# Side-chain swaps in a minibinder against an Aspergillus dehydrogenase

The target was the short-chain dehydrogenase/reductase SDR from Aspergillus subgen. Circumdati.

Target sequence: MSFPYKHFLLIGATSGIGKAMADRLIESGAKVTAVGRRQDRLDEFVRQHGEDKASAMNFDISKTEQAPQFARDVFAKYPDIDCVQRQHNLTSQETFKLDEFLNEVHVDFTSLVALAHAFLPYLKAKTEPVGFIL

Starting binder: MRFRIYPNERIKRRLRRRFGEENILAVVSVRDEEGEPAATILLYRDPEGTPFFILMREPPGKSNEEVARDLEEMLDLQDEVVEEVREARR

This is the structural model for those sequences.
Amino acid sequence: MSFPYKHFLLIGATSGIGKAMADRLIESGAKVTAVGRRQDRLDEFVRQHGEDKASAMNFDISKTEQAPQFARDVFAKYPDIDCVQRQHNLTSQETFKLDEFLNEVHVDFTSLVALAHAFLPYLKAKTEPVGFIL
Amino acid sequence: MRFRIYPNERIKRRLRRRFGEENILAVVSVRDEEGEPAATILLYRDPEGTPFFILMREPPGKSNEEVARDLEEMLDLQDEVVEEVREARR
Repeated sequence: MSFPYKHFLLIGATSGIGKAMADRLIESGAKVTAVGRRQDRLDEFVRQHGEDKASAMNFDISKTEQAPQFARDVFAKYPDIDCVQRQHNLTSQETFKLDEFLNEVHVDFTSLVALAHAFLPYLKAKTEPVGFIL
Repeated sequence: MRFRIYPNERIKRRLRRRFGEENILAVVSVRDEEGEPAATILLYRDPEGTPFFILMREPPGKSNEEVARDLEEMLDLQDEVVEEVREARR
């Protein structure tokens, strides 16, 4: 694996496919900061991989009004994060077409945009503040 | 800072040819107020049908070809991880 990202922020990475992805990224030489609500799972993840490869931050992603402050805290602590990944938990019954996704995500689109606005300034070379308008 | 969001149909078609039309839902380029590249967002389904998004930082000067290669490598890794998890559950 040779893609250029060296430090991943993985939201929802404490179980299932997200956990397995985090483990594989570390095995491939990347650093991973895992984000979730379960402190016990976060502590286990860091213990499993060691502090030089793994770190964790406790955050409830449903609290969208807190996302800008969370992004500041994350990047103040881990300024070298260059990739953010989130597992999107749609039900297994849903067909995933763009127009149907946008209709269903219309309520959740604000959360995706808020997260993007919170993280994008820190992921660019420029560090200017972000105004958020939907 | 405000961002503008544009569909990237060239990358989307490339990924669909490799990973299946039904599995690549959207590829979106994000630009800052000055028109400079900022990020790429990919919405996709893994082999189990689970939807994900990836937001990747795009440094200045990175080409569509480079973005597509990075996305292909990430999707290849995701497919491997999903298969490993499925095999372990059997």

All structures and outcomes described here were predicted by a model, and none was measured.

## A39S

With A39S, predicted binding was unaffected. The binder's A39, on its third strand, had only grazed target L120, and serine grazed both L120 and L123. So marginal a position apparently had little to gain or lose from a hydroxyl group. The starting binder remained the working design.

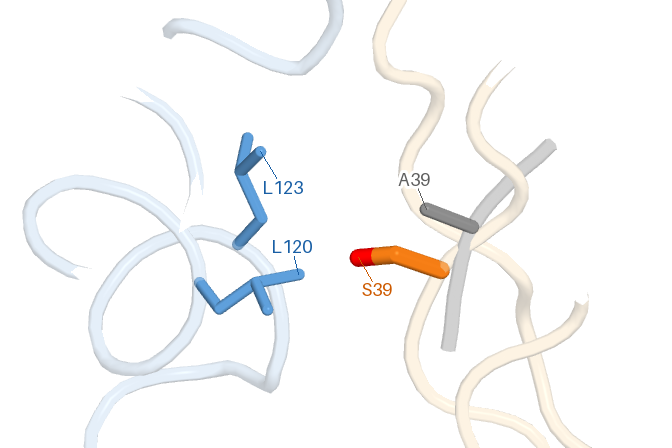
A39S beside target L120 and L123, with the old side chain gray, the new one orange and target residues blue. Throughout, dashed lines are the polar contacts of just the one model drawn; the description keeps to bonds found in a majority of the models.

## R2L+F53Q

When the binder took on R2L+F53Q, its predicted engagement with the target was impaired. The model could no longer place it with confidence. Binder R2 had hardly reached target G131, whereas F53, on the fourth strand, had made a backbone hydrogen bond with target R86 and rested against R86 and L112. A polar glutamine may have suited the greasy L112 poorly, but neither swap was tested alone. Both were dropped.

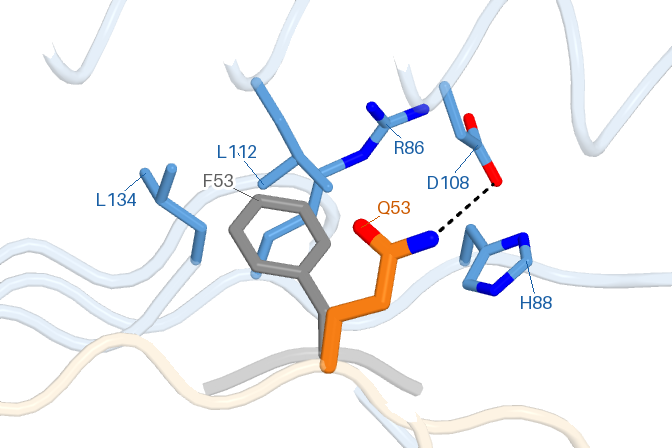
F53Q with target R86, H88, D108, L112 and L134.

## M1V+R2V+E34Q

Modelled engagement by the M1V+R2V+E34Q variant persisted unchanged. Binder V1 made backbone hydrogen bonds with target P129 and G131, and V2 leaned on target I133. The neutral Q34, however, gave up the salt bridge that glutamate had made with target K126. Gains and losses in these binder loops may have cancelled, and the swaps were not kept.

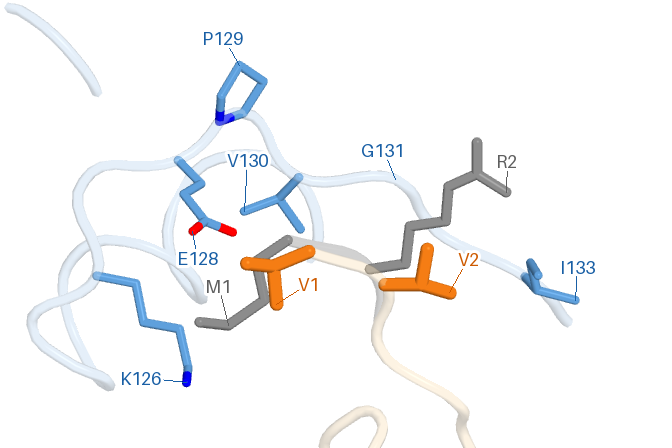
M1V+R2V near target K126, P129, G131 and I133, with the old binder laid onto the new pose.

## I54N

Relative to the working design, I54N improved predicted binding. On the binder's fourth strand, isoleucine had simply pressed against target Q85, while asparagine formed a hydrogen bond with it. The neighboring binder residues F52 and M56 also picked up contacts with target Q85 and C83, respectively.

An amide can both donate and accept hydrogen bonds, so it probably made a better partner for glutamine than a hydrocarbon did. Because the swap came alone, the gain could be assigned to it. This became the working design.

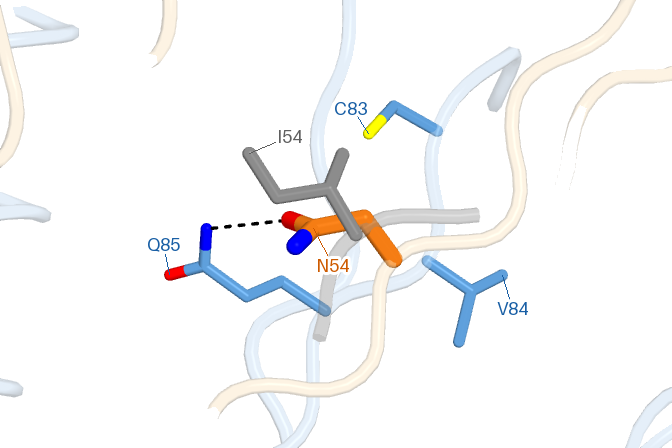
I54N opposite target C83, V84 and Q85.

## F52Y+F53G

Given F52Y+F53G, the model expected unaltered binding. Binder Y52 lay against target Q85 and Q87, as phenylalanine had. G53 retained the backbone hydrogen bond with target R86 and added one to H88. Backbone bonds need no side chain, which may explain why losing a whole ring was tolerated. The working design stayed as it was.

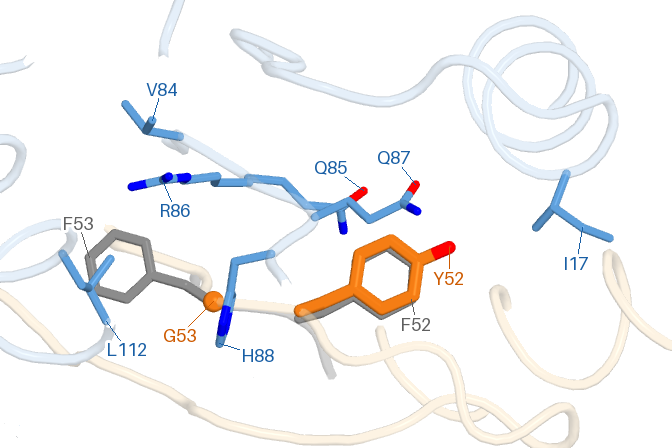
F52Y+F53G with target Q85, R86, Q87, H88 and L112.

## M1E+L55I

For M1E+L55I, computed binding was unaffected. Binder E1 touched target V130, while I55 preserved the fourth strand's backbone bond with target V84 and reached L123. Isoleucine is as hydrophobic as leucine and sits comfortably in strands, so it was a plausible substitute. Neither swap was carried forward.

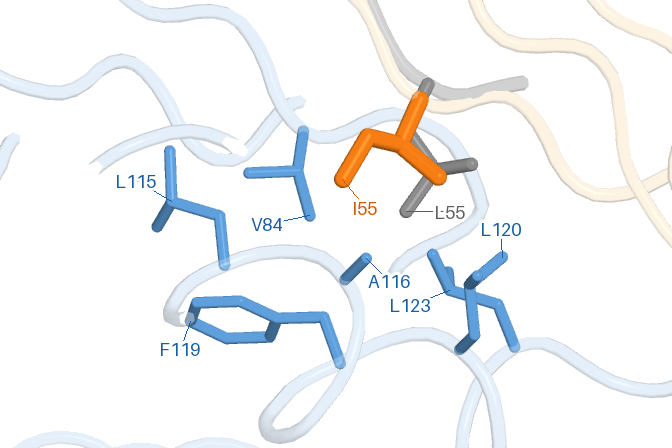
L55I among target V84, A116, L120 and L123.

## Q78T+V81K

With Q78T+V81K in the binder, engagement was predicted to be impaired. Both positions lay on its second helix. V81 had nestled against target A20, M21 and R24, but lysine held on to A20 alone. Although binder T78 gained contact with target M21, the pose shifted and binder L77 lost it.

A long, positive side chain probably fitted badly on a hydrophobic patch bordered by arginine, though the threonine may have contributed too. The design was set aside.

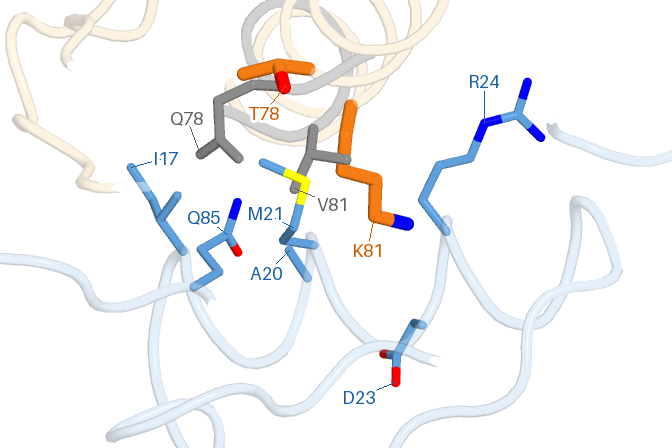
Q78T+V81K facing target I17, A20, M21 and R24.

## P47A+E48K

Predicted engagement by the P47A+E48K variant held steady. Binder position 47 had no lasting target contact before or after, and K48 lost the contact that glutamate had made with target I17. That even a charge reversal passed without effect suggested that this loop contributed little. The swaps were not adopted.

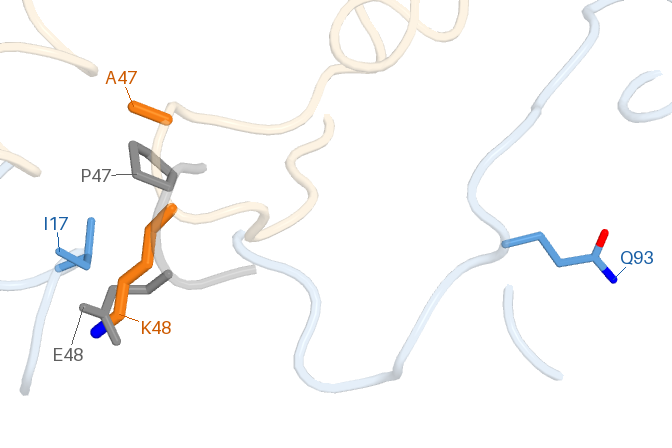
P47A+E48K near target I17 and Q93.

## R57V+Q78F

Compared with the working design, R57V+Q78F showed a deterioration in predicted binding. Binder R57, on the fourth strand, had lain against target D82 and shared a backbone bond with it. In a shifted pose, valine paired with target F132 instead and touched L120, while binder F78 met target I17 and Q87. Farther along the strand, binder P51 lost its backbone bond with target H88.

The new hydrophobic contacts apparently could not make up for the disrupted strand pairing. Which swap caused the shift was unclear, and both were discarded.

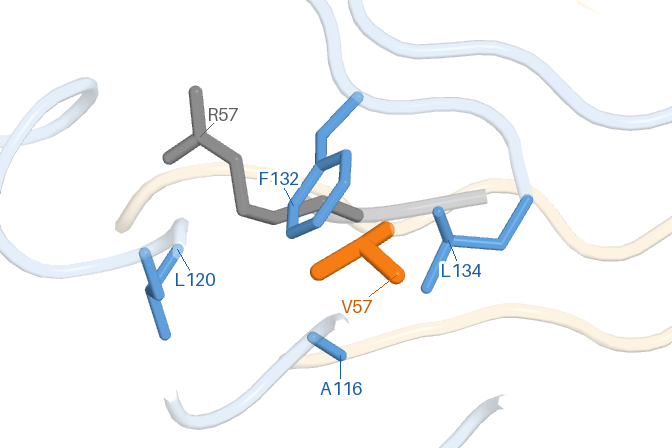
R57V with target A116, L120, F132 and L134, with the old binder laid onto the new pose.

## E80K

Given E80K, the model expected diminished binding. Glutamate on the binder's second helix had formed a salt bridge with target R24. Lysine found no stable partner, and the pose shifted. Replacing an attraction with a like charge beside the arginine was the likely cause, so the working design kept E80.

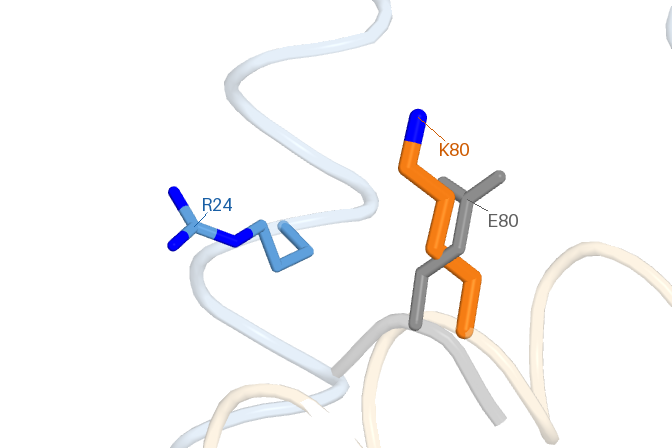
E80K beside target R24.

## E48D

In the case of E48D, predicted binding was unaffected. The shorter aspartate only brushed target I17, against which binder E48 had rested. This again suggested that the loop's contact with I17 was dispensable. The swap was not retained.

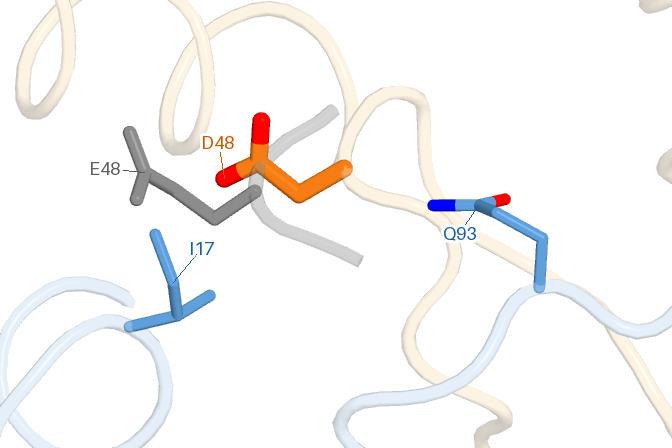
E48D near target I17 and Q93.

## R45N+K62W

Once the binder carried R45N+K62W, its modelled engagement was impaired. Binder N45, on the third strand, gained a contact with target F101. In a binder loop, W62 lost lysine's hydrogen bond to target Y5 and found no replacement. The pose also shifted.

That same bond had vanished without penalty in the E48D design, so its loss was hardly a full explanation. Tryptophan's bulk or the change at position 45 may have mattered, and both swaps were left behind.

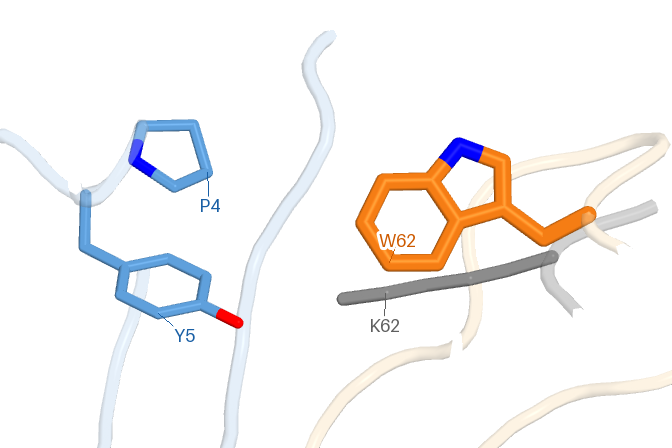
K62W with target P4 and Y5.

## F52W+E58Q

Engagement by the F52W+E58Q variant was computed to be unchanged. The binder's larger W52 ring reached target I17, M21, R86 and Q87, while Q58 lost glutamate's hydrogen bond and packing with target Y5. Position 52 seemed to accommodate different aromatic rings, although one swap could have masked the other. The working design still carried only I54N.

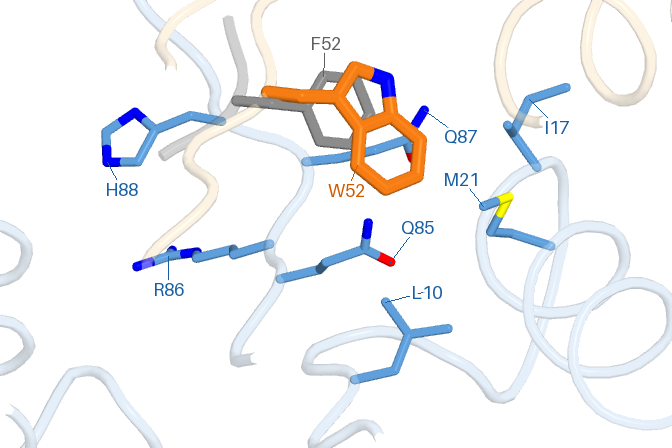
F52W among target I17, M21, Q85, R86 and Q87.

## F53M+V81A

Against the working design, F53M+V81A improved predicted binding. Binder M53 maintained the backbone bond with target R86 and settled against L112, which phenylalanine had touched in the starting binder but no longer did steadily. Binder A81 stayed on target A20 and M21 but withdrew from R24, and binder E80 now lay against that arginine.

Flexible methionine may have reached L112 more easily than a rigid ring, and alanine may have let the helix seat better. The credit could not be divided, and both swaps entered the working design.

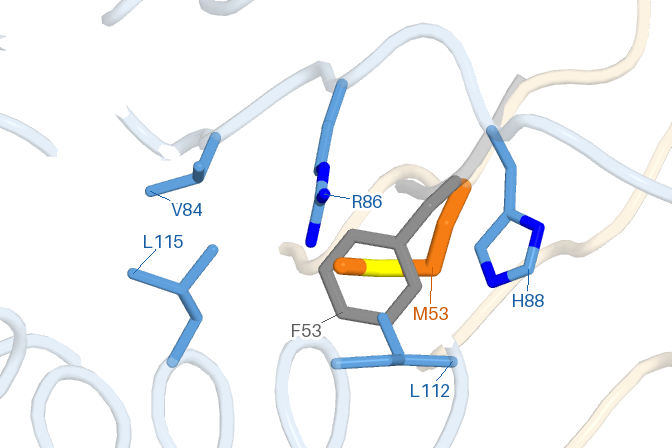
F53M with target V84, R86, H88, L112 and L115.

## R2F+L25R+Y44V

Given R2F+L25R+Y44V, the model expected weaker binding. Binder F2 touched target G131 as well as I133, but R25, on the second strand, lost leucine's faint contacts with target L90, E94 and F96. On the third strand, valine could not reproduce binder Y44's hydrogen bond to target Q85.

Removing a partner of Q85 was a plausible cost, as was placing a charge near hydrophobic residues. None of these swaps was isolated, and none was kept.

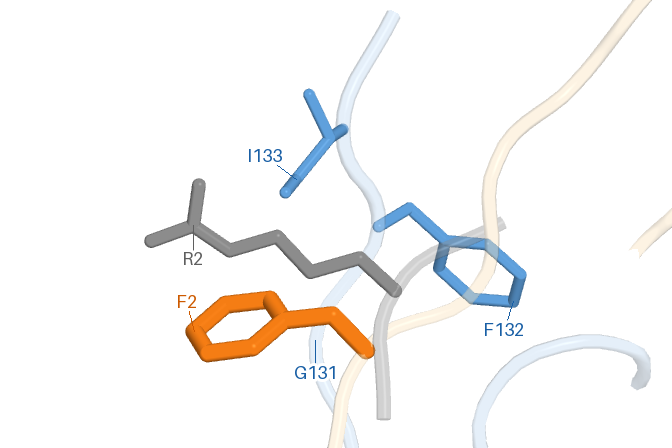
R2F beside target G131, F132 and I133.

## M1S+E80Y

With M1S+E80Y, predicted binding improved. Binder S1 gave up methionine's contacts with target K124 and K126, along with its backbone bonds to P129 and G131. Binder Y80 stayed against target R24 without the salt bridge, and binder L77 regained contact with R24.

An aromatic ring can lie favorably against arginine's flat, positive end, which could explain why tyrosine fared differently from lysine. The contacts offered no clear benefit from serine, but its role was not tested separately. The pair joined the working design.

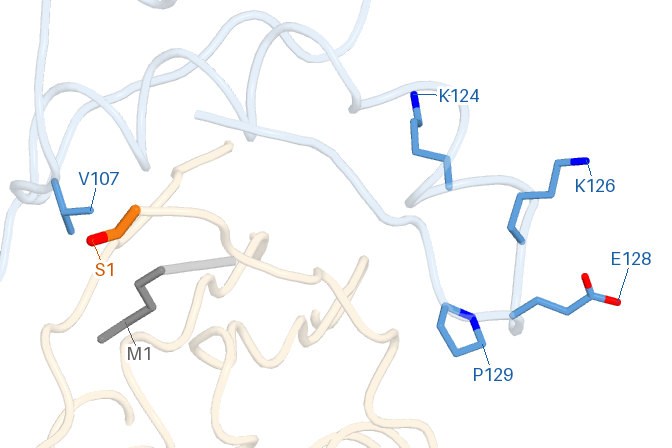
M1S near target K124, K126, E128 and P129.

## D70Y

When the binder took on D70Y, engagement was expected to be impaired. Aspartate on its second helix had sat against target P4 and Y5, whereas tyrosine sat against target F3 and P4. Binder E58 also lost its packing on target Y5, although binder E73 gained hydrogen bonds to target S2 and F3. The bulky ring may have disturbed the fit around Y5, and D70 was retained.

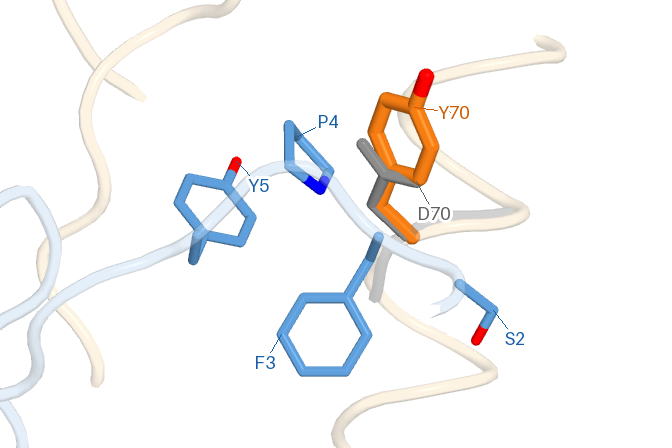
D70Y with target S2, F3, P4 and Y5, with the old binder laid onto the new pose.

## P51L+Y80E

Predicted engagement by the P51L+Y80E variant waned. On the fourth strand, binder L51 kept the backbone bond with target H88 and the contact with L90, but no longer packed against H88. Binder E80 restored the salt bridge with target R24. The pose shifted, and binder Y44 lost its bond to target Q85.

Losing proline's rigidity, tyrosine's ring or both could have been responsible. A recovered salt bridge was evidently no guarantee of a better prediction, and the swaps were dropped.

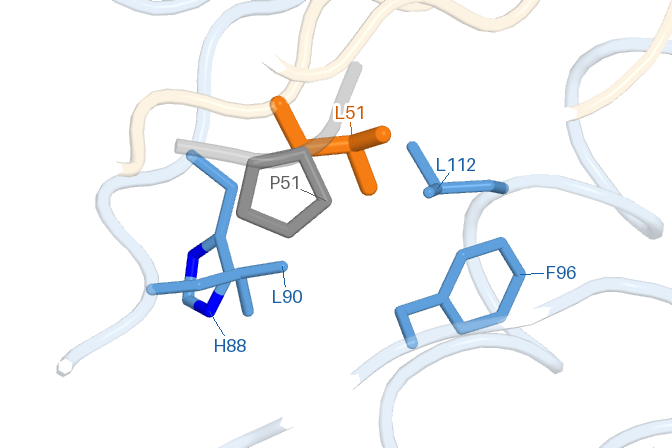
P51L with target H88, L90, F96 and L112, with the old binder laid onto the new pose.

## I41L+E48S+M74V

Relative to the working design, I41L+E48S+M74V improved predicted binding. Binder L41 lost isoleucine's faint contacts with target L112 and A116, and S48 only skimmed target I17. On the second helix, V74 stayed against target F3 and exchanged F8 for Y5. Binder Q78 gained a hydrogen bond to target Q85.

The smaller valine may have let the helix settle and bring Q78 into reach, though no design separated the swaps. All three were carried forward.

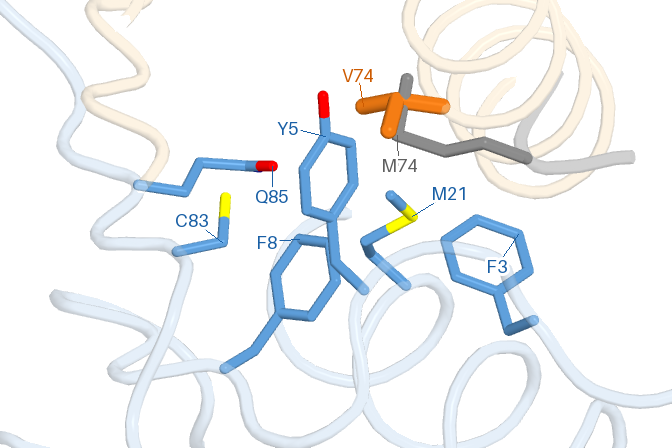
M74V among target F3, Y5, F8, M21, C83 and Q85.

## The resulting binder

The best design combined M1S, I41L, E48S, F53M, I54N, M74V, E80Y and V81A. Its predicted binding was far better than that of the starting binder, and its interface was modelled with confidence.

Final binder: SRFRIYPNERIKRRLRRRFGEENILAVVSVRDEEGEPAATLLLYRDPSGTPFMNLMREPPGKSNEEVARDLEEVLDLQDYAVEEVREARR

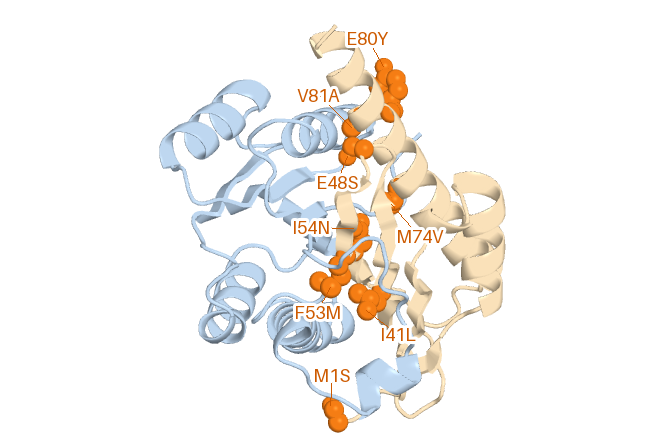
The whole final complex, with the target pale blue, the binder pale orange and side chains that differ from the start as orange spheres.

## What the predictions favored for this target

The predictions favored a binder strand paired with the target's backbone, through binder P51, M53, L55 and R57 opposite target H88, R86, V84 and D82. Along it, the best design had an aromatic residue at 52 and hydrophobic ones at 53 and 55, facing target L112, L120 and L123. Target Q85 appeared to want polar partners. Binder N54 gave the clearest evidence, and Y44 and Q78 also hydrogen-bonded to it.

The binder's second helix covered the other main surface. The favored arrangement put compact side chains at 70 and 74 near target Y5, hydrophobic L77 and small A81 against target M21, and valines at 82 and 85 against target I17. Target R24 was met by the ring of binder Y80 and a salt bridge from E84. Binder loop positions 1, 47 and 48 seemed tolerant of change.

The predictions argued most directly against lysine at binder position 80 and tyrosine at 70. With less certainty, since these came in combinations, they also disfavored lysine at 81, glutamine at 53, and designs that replaced P51, R57, Y44, K62 or Q78.